# A nanobody against a Bacteroidota N-acetyltransferase

The nanobody covered a surface of this N-acetyltransferase made up of an N-terminal strand, a neighbouring helix with hydrophobic side chains, and a polar, partly basic patch beyond. All structures and outcomes described here were computed, not measured.

Target sequence: MDTYNIILELDERGHGAFFLNDDQEKVGEMVVAITATRLTVYHTEINPEYEGKGLSKLLLEAMVAHARQKKLMVIPLCAYVHTQFKRHPEQYNDIWLH

Starting nanobody, numbered sequentially rather than by an antibody scheme: QVQLVESGGALVQPGGSLRLSCAASGFISSITSTRWYRQAPGKEREWVAAISSSDGETQYEDSVKGRFTISRDDARNTVYLQMNSLKPEDTAVYYCAAQSLSIDFERGTYRFSLHWGQGTQVTVSS

Computed backbone of the complex, before any changes:
Amino acid sequence: MDTYNIILELDERGHGAFFLNDDQEKVGEMVVAITATRLTVYHTEINPEYEGKGLSKLLLEAMVAHARQKKLMVIPLCAYVHTQFKRHPEQYNDIWLH
Amino acid sequence: QVQLVESGGALVQPGGSLRLSCAASGFISSITSTRWYRQAPGKEREWVAAISSSDGETQYEDSVKGRFTISRDDARNTVYLQMNSLKPEDTAVYYCAAQSLSIDFERGTYRFSLHWGQGTQVTVSS
């Protein structure tokens, strides 16, 4: 069974990342800063050996679920996330801070 | 739990077409994506196509692009794989898999898991 786990880890200032793991091996990350009202996405990266498997989408889905649950508006400075929001506005306009 | 039932596998001639169905039942609200995989005898299971539950975006493995189309019917909780221009190398057991997301918001953990159907045989031969 293929299982991927994403863990959100933040320091005391709200800076950190969603870390994507395959068992204990790091696969990629989405670097963020989170405040009481906002979630800023700075960077999304998948390790080269895992590219081409659609794994960036898992990080996007975890971040979106988190933002909706915590009622955060998302600032997509990351090109990947910005493109996804722009391509699918009916899916993401509820959380997209323009 | 999610249950998946594939159907539509058959013996077809090269150049033929076939549509596979994957009917989902049970606890389907956590499904984030539905995928098709295939496994030829003596080979590893390989990903074929995927469709996202949230935005409907589709993705395909290179060898099937332009020949296979994944689609969904939300009213029937069913995902389809339309396979055209079939070749002998497409012979395999085709598996439907549902990707689900389990969230622990207190710990900030997001677990993506695949749930597999039983498979349906597709054979392409003269």

In the starting model, the binder's CDR3 paired backbone to backbone with target Asp2, Tyr4, Ile6 and Leu8, and laid its Tyr110 and Phe112 between strand and helix. In CDR2, binder Asp55 and Glu57 faced target Lys57 and His88.

## Candidate 1: p.Ser54Tyr + p.Tyr110Thr

In the p.Ser54Tyr + p.Tyr110Thr variant, predicted recognition of the target was poorer than in the starting design. Binder Tyr110 had rested against target Ile6, Phe18 and Ala62 and hydrogen-bonded to His66, while the backbone of binder Ser54 had bonded to target Gln91. Threonine probably lacked the ring's reach, but the complex could not be modelled reliably and either substitution could have contributed.

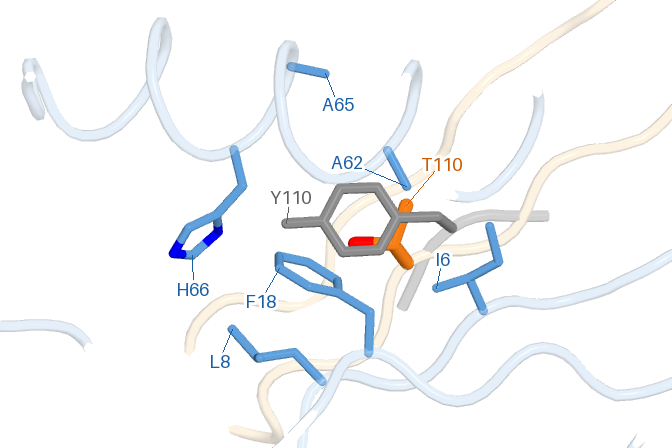
The p.Tyr110Thr site, with the old side chain gray, the new one orange, and target residues including Ile6, Phe18 and His66 blue. These views use one predicted model apiece and draw its polar contacts as dashes; only those that persist from model to model count as bonds in the text.

## Candidate 2: p.Glu57Ser

Here p.Glu57Ser lowered predicted binding relative to the starting design. Binder Glu57 had formed salt bridges with target Lys57 and Arg87 and leaned on His88. No dependable pose emerged, but a short, neutral serine presumably could not replace a carboxylate reaching two basic groups.

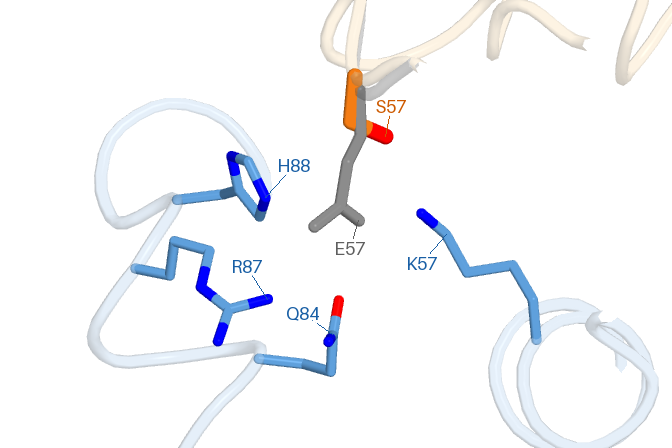
The p.Glu57Ser variant laid onto the earlier pose, beside target Lys57, Gln84, Arg87 and His88.

## Candidate 3: p.Tyr110Val

The prediction flagged p.Tyr110Val for a possible affinity loss. The binder's placement became uncertain, and this time CDR3 position 110 alone had changed. Valine is hydrophobic but has neither ring nor hydroxyl, which suggested that spanning target Ile6, Phe18 and His66 took more than a small nonpolar group.

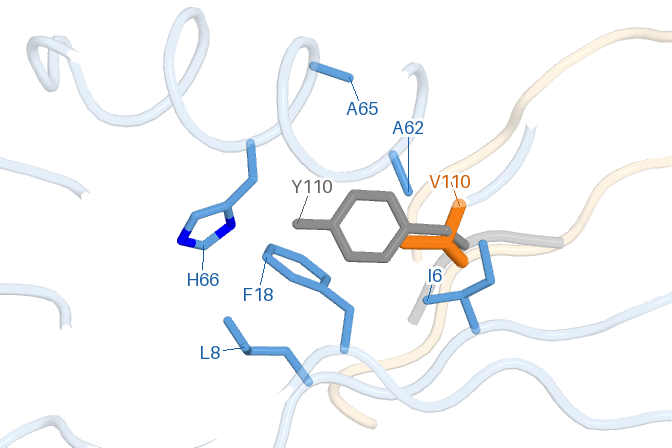
The p.Tyr110Val site among target Ile6, Phe18, Ala62 and His66.

## Candidate 4: p.Asp55Asn + p.Tyr110Glu

The modelled grip of the p.Asp55Asn + p.Tyr110Glu variant loosened, so the starting sequence remained the working design. Asparagine removed the charge that binder Asp55 had paired with target Lys57, and glutamate introduced one where the ring had met target Ile6 and Phe18. Both were plausible costs, with no trustworthy pose to tell them apart.

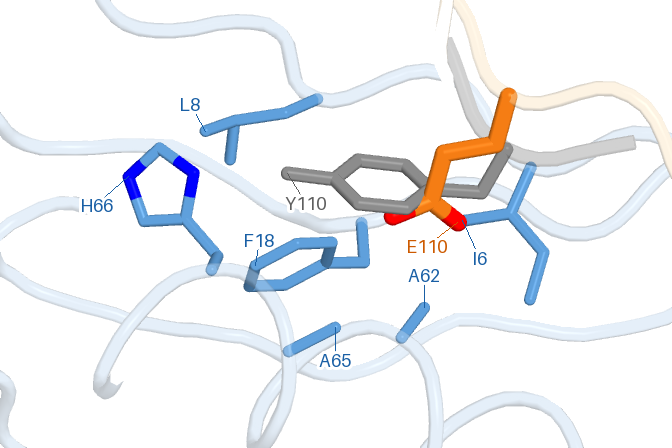
The p.Tyr110Glu substitution laid onto the earlier pose, near target Ile6, Phe18 and His66.

## Candidate 5: p.Gly108Asn

With p.Gly108Asn, predicted recognition was greatly improved, and this variant became the working design. In CDR3, Gly108 had made only a backbone hydrogen bond with target Leu8. Asparagine kept that bond and also packed against the leucine. The added contact may explain the gain, perhaps helped by a backbone less flexible than glycine's.

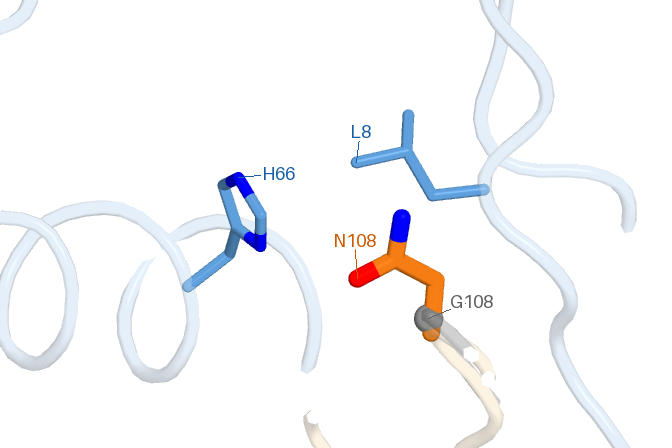
The p.Gly108Asn site beside target Leu8 and His66.

## Candidate 6: p.Gln59Thr + p.Asn108Gly

Here p.Gln59Thr + p.Asn108Gly sharply lowered computed binding. Glycine retained the backbone bond to target Leu8 but gave up the packing. Binder Thr109 also lost its hold on target Ile7, although binder Arg111 gained contact with target Asn5. In CDR2, threonine lost only a glancing contact with target Gly54, so the return to glycine was the likelier cause.

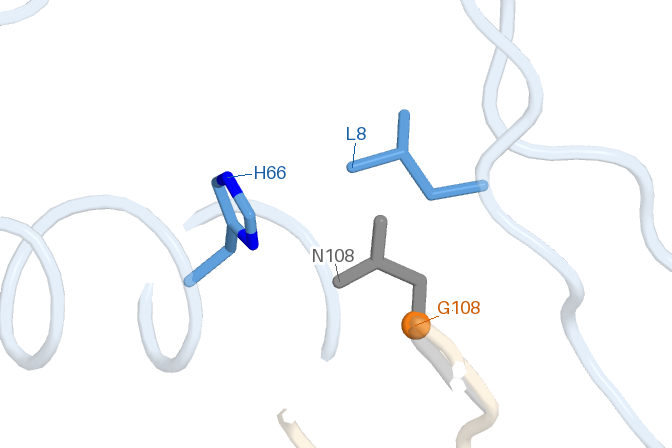
The p.Asn108Gly site beside target Leu8 and His66.

## Candidate 7: p.Tyr110Trp + p.Phe112Met

A possible large affinity loss was predicted for p.Tyr110Trp + p.Phe112Met. Binder Phe112 had lain against target Ile6, Leu58 and Glu61, sharing the isoleucine with binder Tyr110. Tryptophan may have been too bulky and methionine a poor stand-in for a flat ring, but the model was too uncertain to show either.

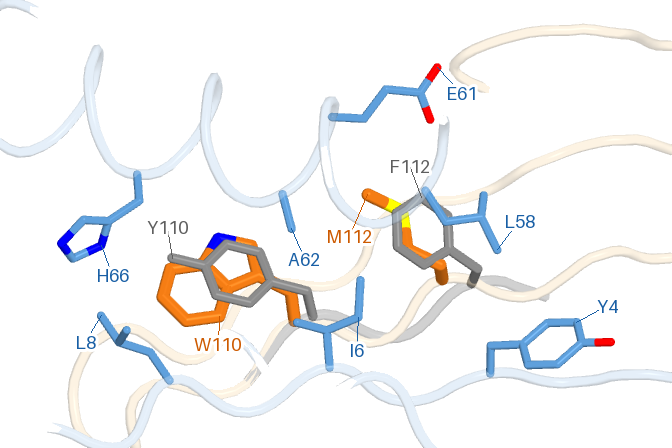
The p.Tyr110Trp + p.Phe112Met sites with target Ile6, Leu58, Glu61 and His66.

## Candidate 8: p.Gln59Leu + p.Phe112Leu

The predicted grip of the p.Gln59Leu + p.Phe112Leu variant loosened greatly, and no convincing bound arrangement was found. Binder Gln59 had only grazed the target, so suspicion fell on position 112, where leucine offered less surface than phenylalanine to target Ile6 and Leu58.

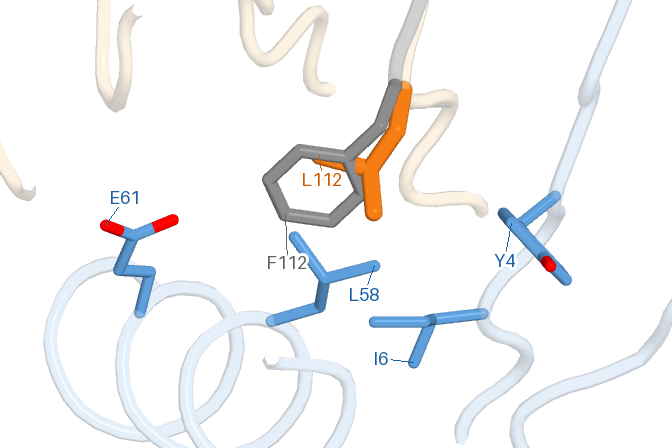
The p.Phe112Leu site with target Tyr4, Ile6, Leu58 and Glu61.

## Candidate 9: p.Phe105Thr + p.Phe112Leu

In the p.Phe105Thr + p.Phe112Leu variant, computed recognition was far poorer than in the working design. CDR3 lost two rings, including that of Phe105, which had rested on target Gln69, and the pose was again unresolved. A second setback involving Leu112 pointed toward phenylalanine at that position, though neither candidate isolated it.

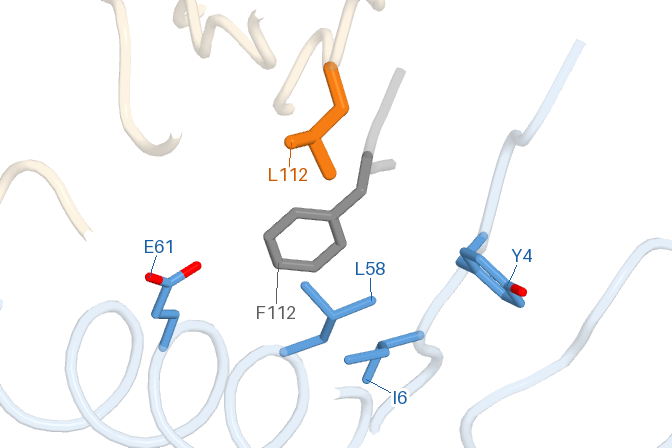
The p.Phe112Leu substitution laid onto the earlier pose, near target Tyr4, Ile6, Leu58 and Glu61.

## Candidate 10: p.Ser52Ile + p.Arg111Thr

Together, p.Ser52Ile + p.Arg111Thr raised predicted binding, and both were carried forward. In CDR2, Ser52 had scarcely reached target Lys57 and Glu61, whereas isoleucine packed against the lysine. In CDR3, position 111 exchanged packing on target Thr3 for a hydrogen bond to Asn5. Either new contact might have outweighed the packing lost between binder Glu57 and target His88.

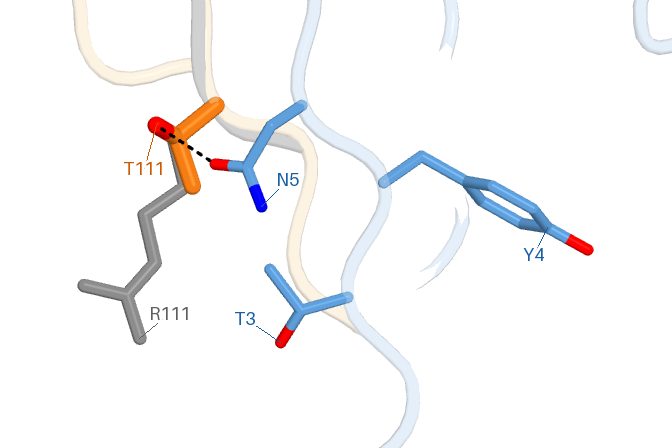
The p.Arg111Thr site along target Thr3, Tyr4 and Asn5.

## Candidate 11: p.Phe105Trp + p.Tyr110Leu

The computation flagged p.Phe105Trp + p.Tyr110Leu for a possible steep fall in affinity. Leucine could not supply tyrosine's hydrogen bond to target His66, and tryptophan enlarged the ring that had met target Gln69. Without a reliable pose the cause stayed open, but the result matched the earlier replacements of binder Tyr110.

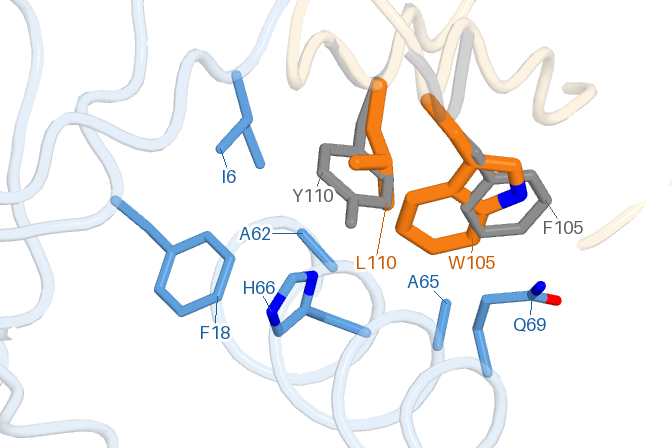
The p.Phe105Trp + p.Tyr110Leu sites with target Ile6, Phe18, His66 and Gln69.

## Candidate 12: p.Thr109Ile + p.Leu114Lys

With p.Thr109Ile + p.Leu114Lys, the modelled grip slackened considerably. In CDR3, Thr109 had packed against target Ile7, whereas isoleucine only skimmed the strand. Lys114 kept both of leucine's contacts with target Asp2, the backbone bond and the packing, but gained no salt bridge. Binder framework residue Trp47 also parted from target Lys53. These modest changes did not readily explain so large a loss.

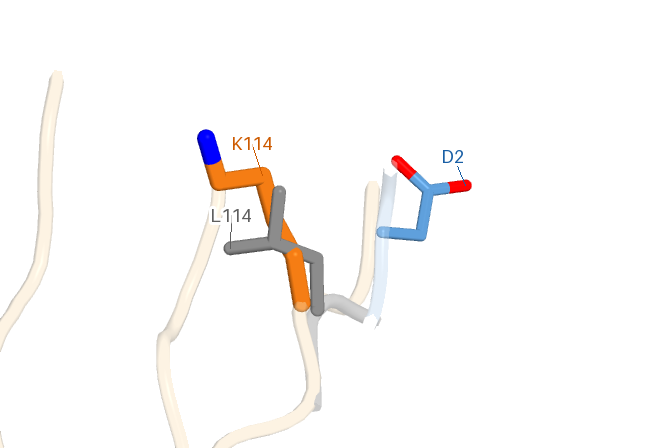
The p.Leu114Lys site beside target Asp2.

## Candidate 13: p.Thr109Met

In the p.Thr109Met variant, predicted recognition was about equal to that of the working design, which was retained. Methionine only brushed target Ile6 and Ile7, and binder Trp47 again left target Lys53. Those lost contacts therefore seemed dispensable, leaving Lys114, or something particular to Ile109, as the likelier source of the preceding loss.

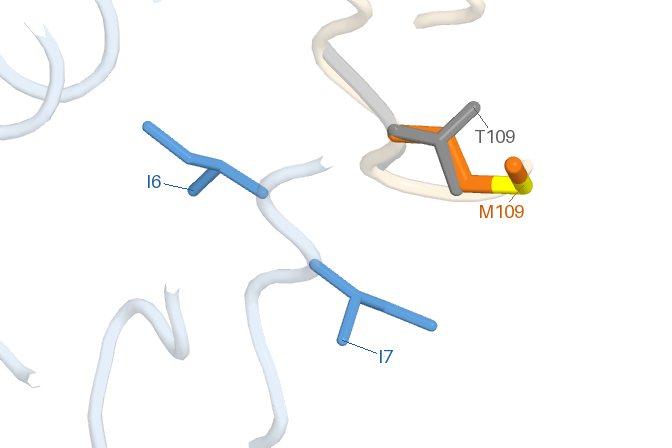
The p.Thr109Met site beside target Ile6 and Ile7.

## Candidate 14: p.Glu57Gln

Here p.Glu57Gln greatly lowered expected binding. Binder position 57 traded salt bridges with target Lys57 and Arg87 for a hydrogen bond to His88. Binder Ile52 and Asp55 also lost their packing and salt bridge with that lysine, and a new bond from binder Gln99 to target Glu61 did not compensate. Since glutamine is nearly the size of glutamate, the charge appeared to hold CDR2 in place.

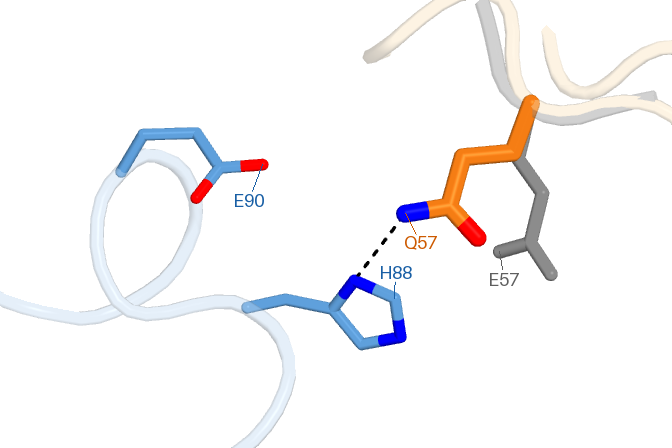
The p.Glu57Gln site near target His88 and Glu90, with the old binder laid onto the new pose.

## Candidate 15: p.Ser102Asp + p.Thr111Ile

A possible affinity gain was predicted for p.Ser102Asp + p.Thr111Ile, and both CDR3 substitutions entered the working design. Position 102 had no steady target contact before or after, while Ile111 gave up the hydrogen bond to target Asn5 and lightly touched Thr3, Tyr4 and Asn5. The contacts did not explain the gain, although isoleucine's preference for an extended backbone might have helped strand pairing.

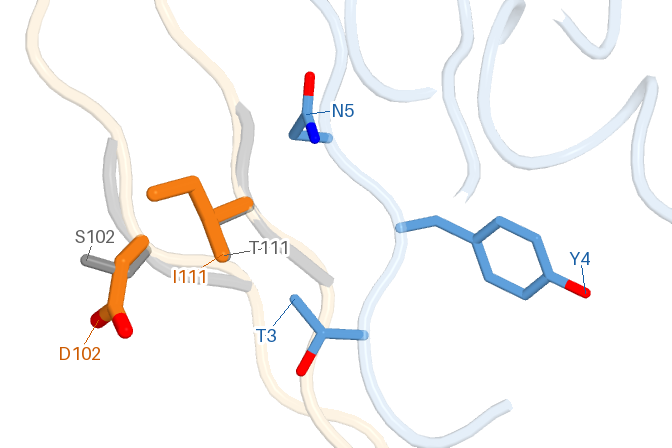
The p.Ser102Asp + p.Thr111Ile sites, shown with target Thr3, Tyr4 and Asn5.

## Candidate 16: p.Glu57Ile + p.Leu114Arg

The computed grip of the p.Glu57Ile + p.Leu114Arg variant loosened sharply. In the working design, binder Glu57 now paired with target Lys57 and hydrogen-bonded to Gln84 and His88. Isoleucine lay against target Glu90 and Gln91 instead, and binder Ile52 and Asp55 again lost their hold on the lysine. Binder Arg114 kept the backbone bond to target Asp2 but not the packing, so both sites may have contributed.

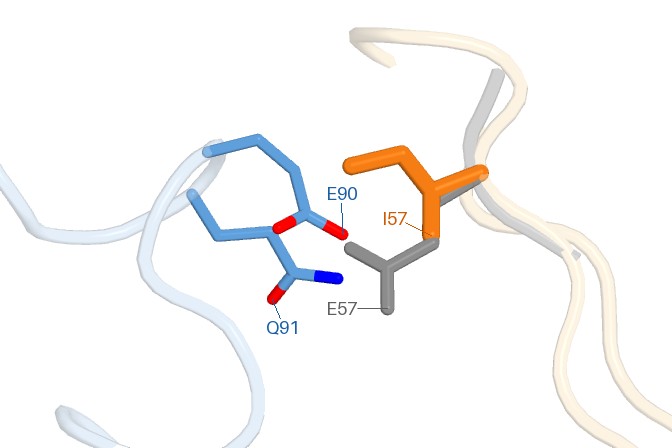
The p.Glu57Ile site near target Glu90 and Gln91, with the old binder laid onto the new pose.

## Candidate 17: p.Thr32Ile + p.Ser54Asp

With p.Thr32Ile + p.Ser54Asp, modelled recognition was far poorer than in the working design. CDR1 position 32 grazed target Glu61 as before, while binder Asp54 lost serine's faint contacts with target Glu61, Gln91 and Tyr92. Binder Ile52 and Asp55 disengaged from target Lys57. The added carboxylate may have been repelled by target Glu61 or binder Asp55, though its effect was not isolated.

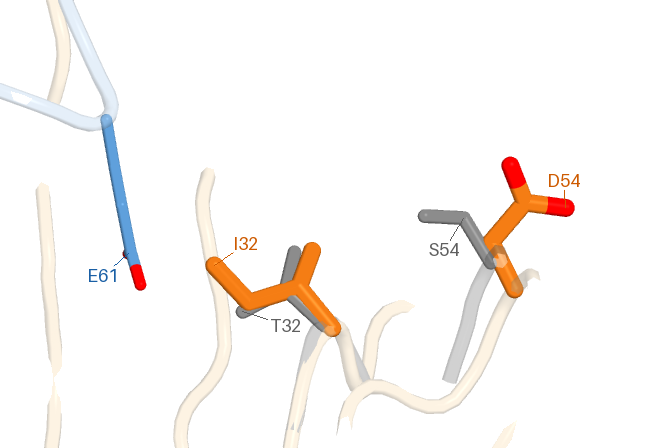
The p.Thr32Ile + p.Ser54Asp sites near target Glu61, with the old binder laid onto the new pose.

## Candidate 18: p.Glu57Ser + p.Ser113Tyr

Here p.Glu57Ser + p.Ser113Tyr strongly lowered predicted binding. In CDR3, Tyr113 packed against target Met1 and Thr3, where serine had made only slight contact. Binder Ser57 hydrogen-bonded to target Gln91, and binder Arg35 and Trp47 picked up target Glu61 and Lys57, respectively. That lysine, however, lost both its salt bridges and its contact with binder Ile52, which the new interactions apparently could not offset.

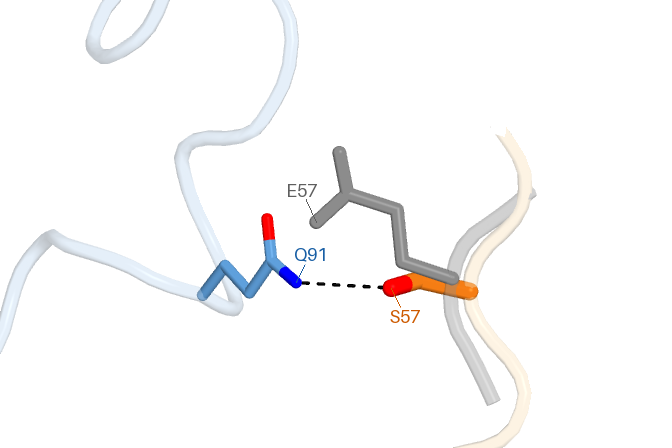
The p.Glu57Ser site near target Gln91, with the old binder laid onto the new pose.

## What the predictions favored

The best design was candidate 15, which differed from the start by p.Ser52Ile + p.Ser102Asp + p.Gly108Asn + p.Arg111Ile and was predicted to bind far better.

Final sequence: QVQLVESGGALVQPGGSLRLSCAASGFISSITSTRWYRQAPGKEREWVAAIISSDGETQYEDSVKGRFTISRDDARNTVYLQMNSLKPEDTAVYYCAAQSLDIDFERNTYIFSLHWGQGTQVTVSS

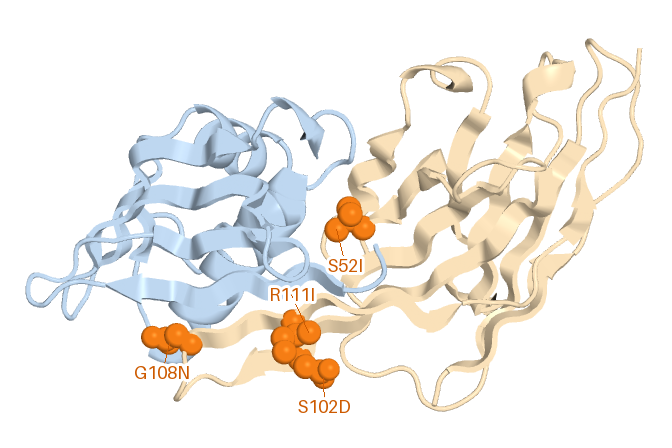
The final complex, with the target pale blue, the binder pale orange, and side chains that differ from the start as orange spheres.

The predictions favored a CDR3 paired along the target's N-terminal strand, with asparagine at 108 against target Leu8, the only gain traced to a single substitution. They favored tyrosine at 110, offering a ring to target Ile6 and Phe18 and a hydroxyl to His66. Evidence from paired substitutions also supported phenylalanine at 112 and leucine over a basic residue at 114. Position 109 tolerated methionine, and the separate contributions of Asp102 and Ile111 remained unknown.

In CDR2, the favored arrangement surrounded target Lys57 with the carboxylates of binder Asp55 and Glu57 and the nonpolar side chain of Ile52. The binder changes to avoid were neutralizing Glu57, placing glycine at 108, replacing the ring at 110 or 112 and, more tentatively, adding another acid at 54.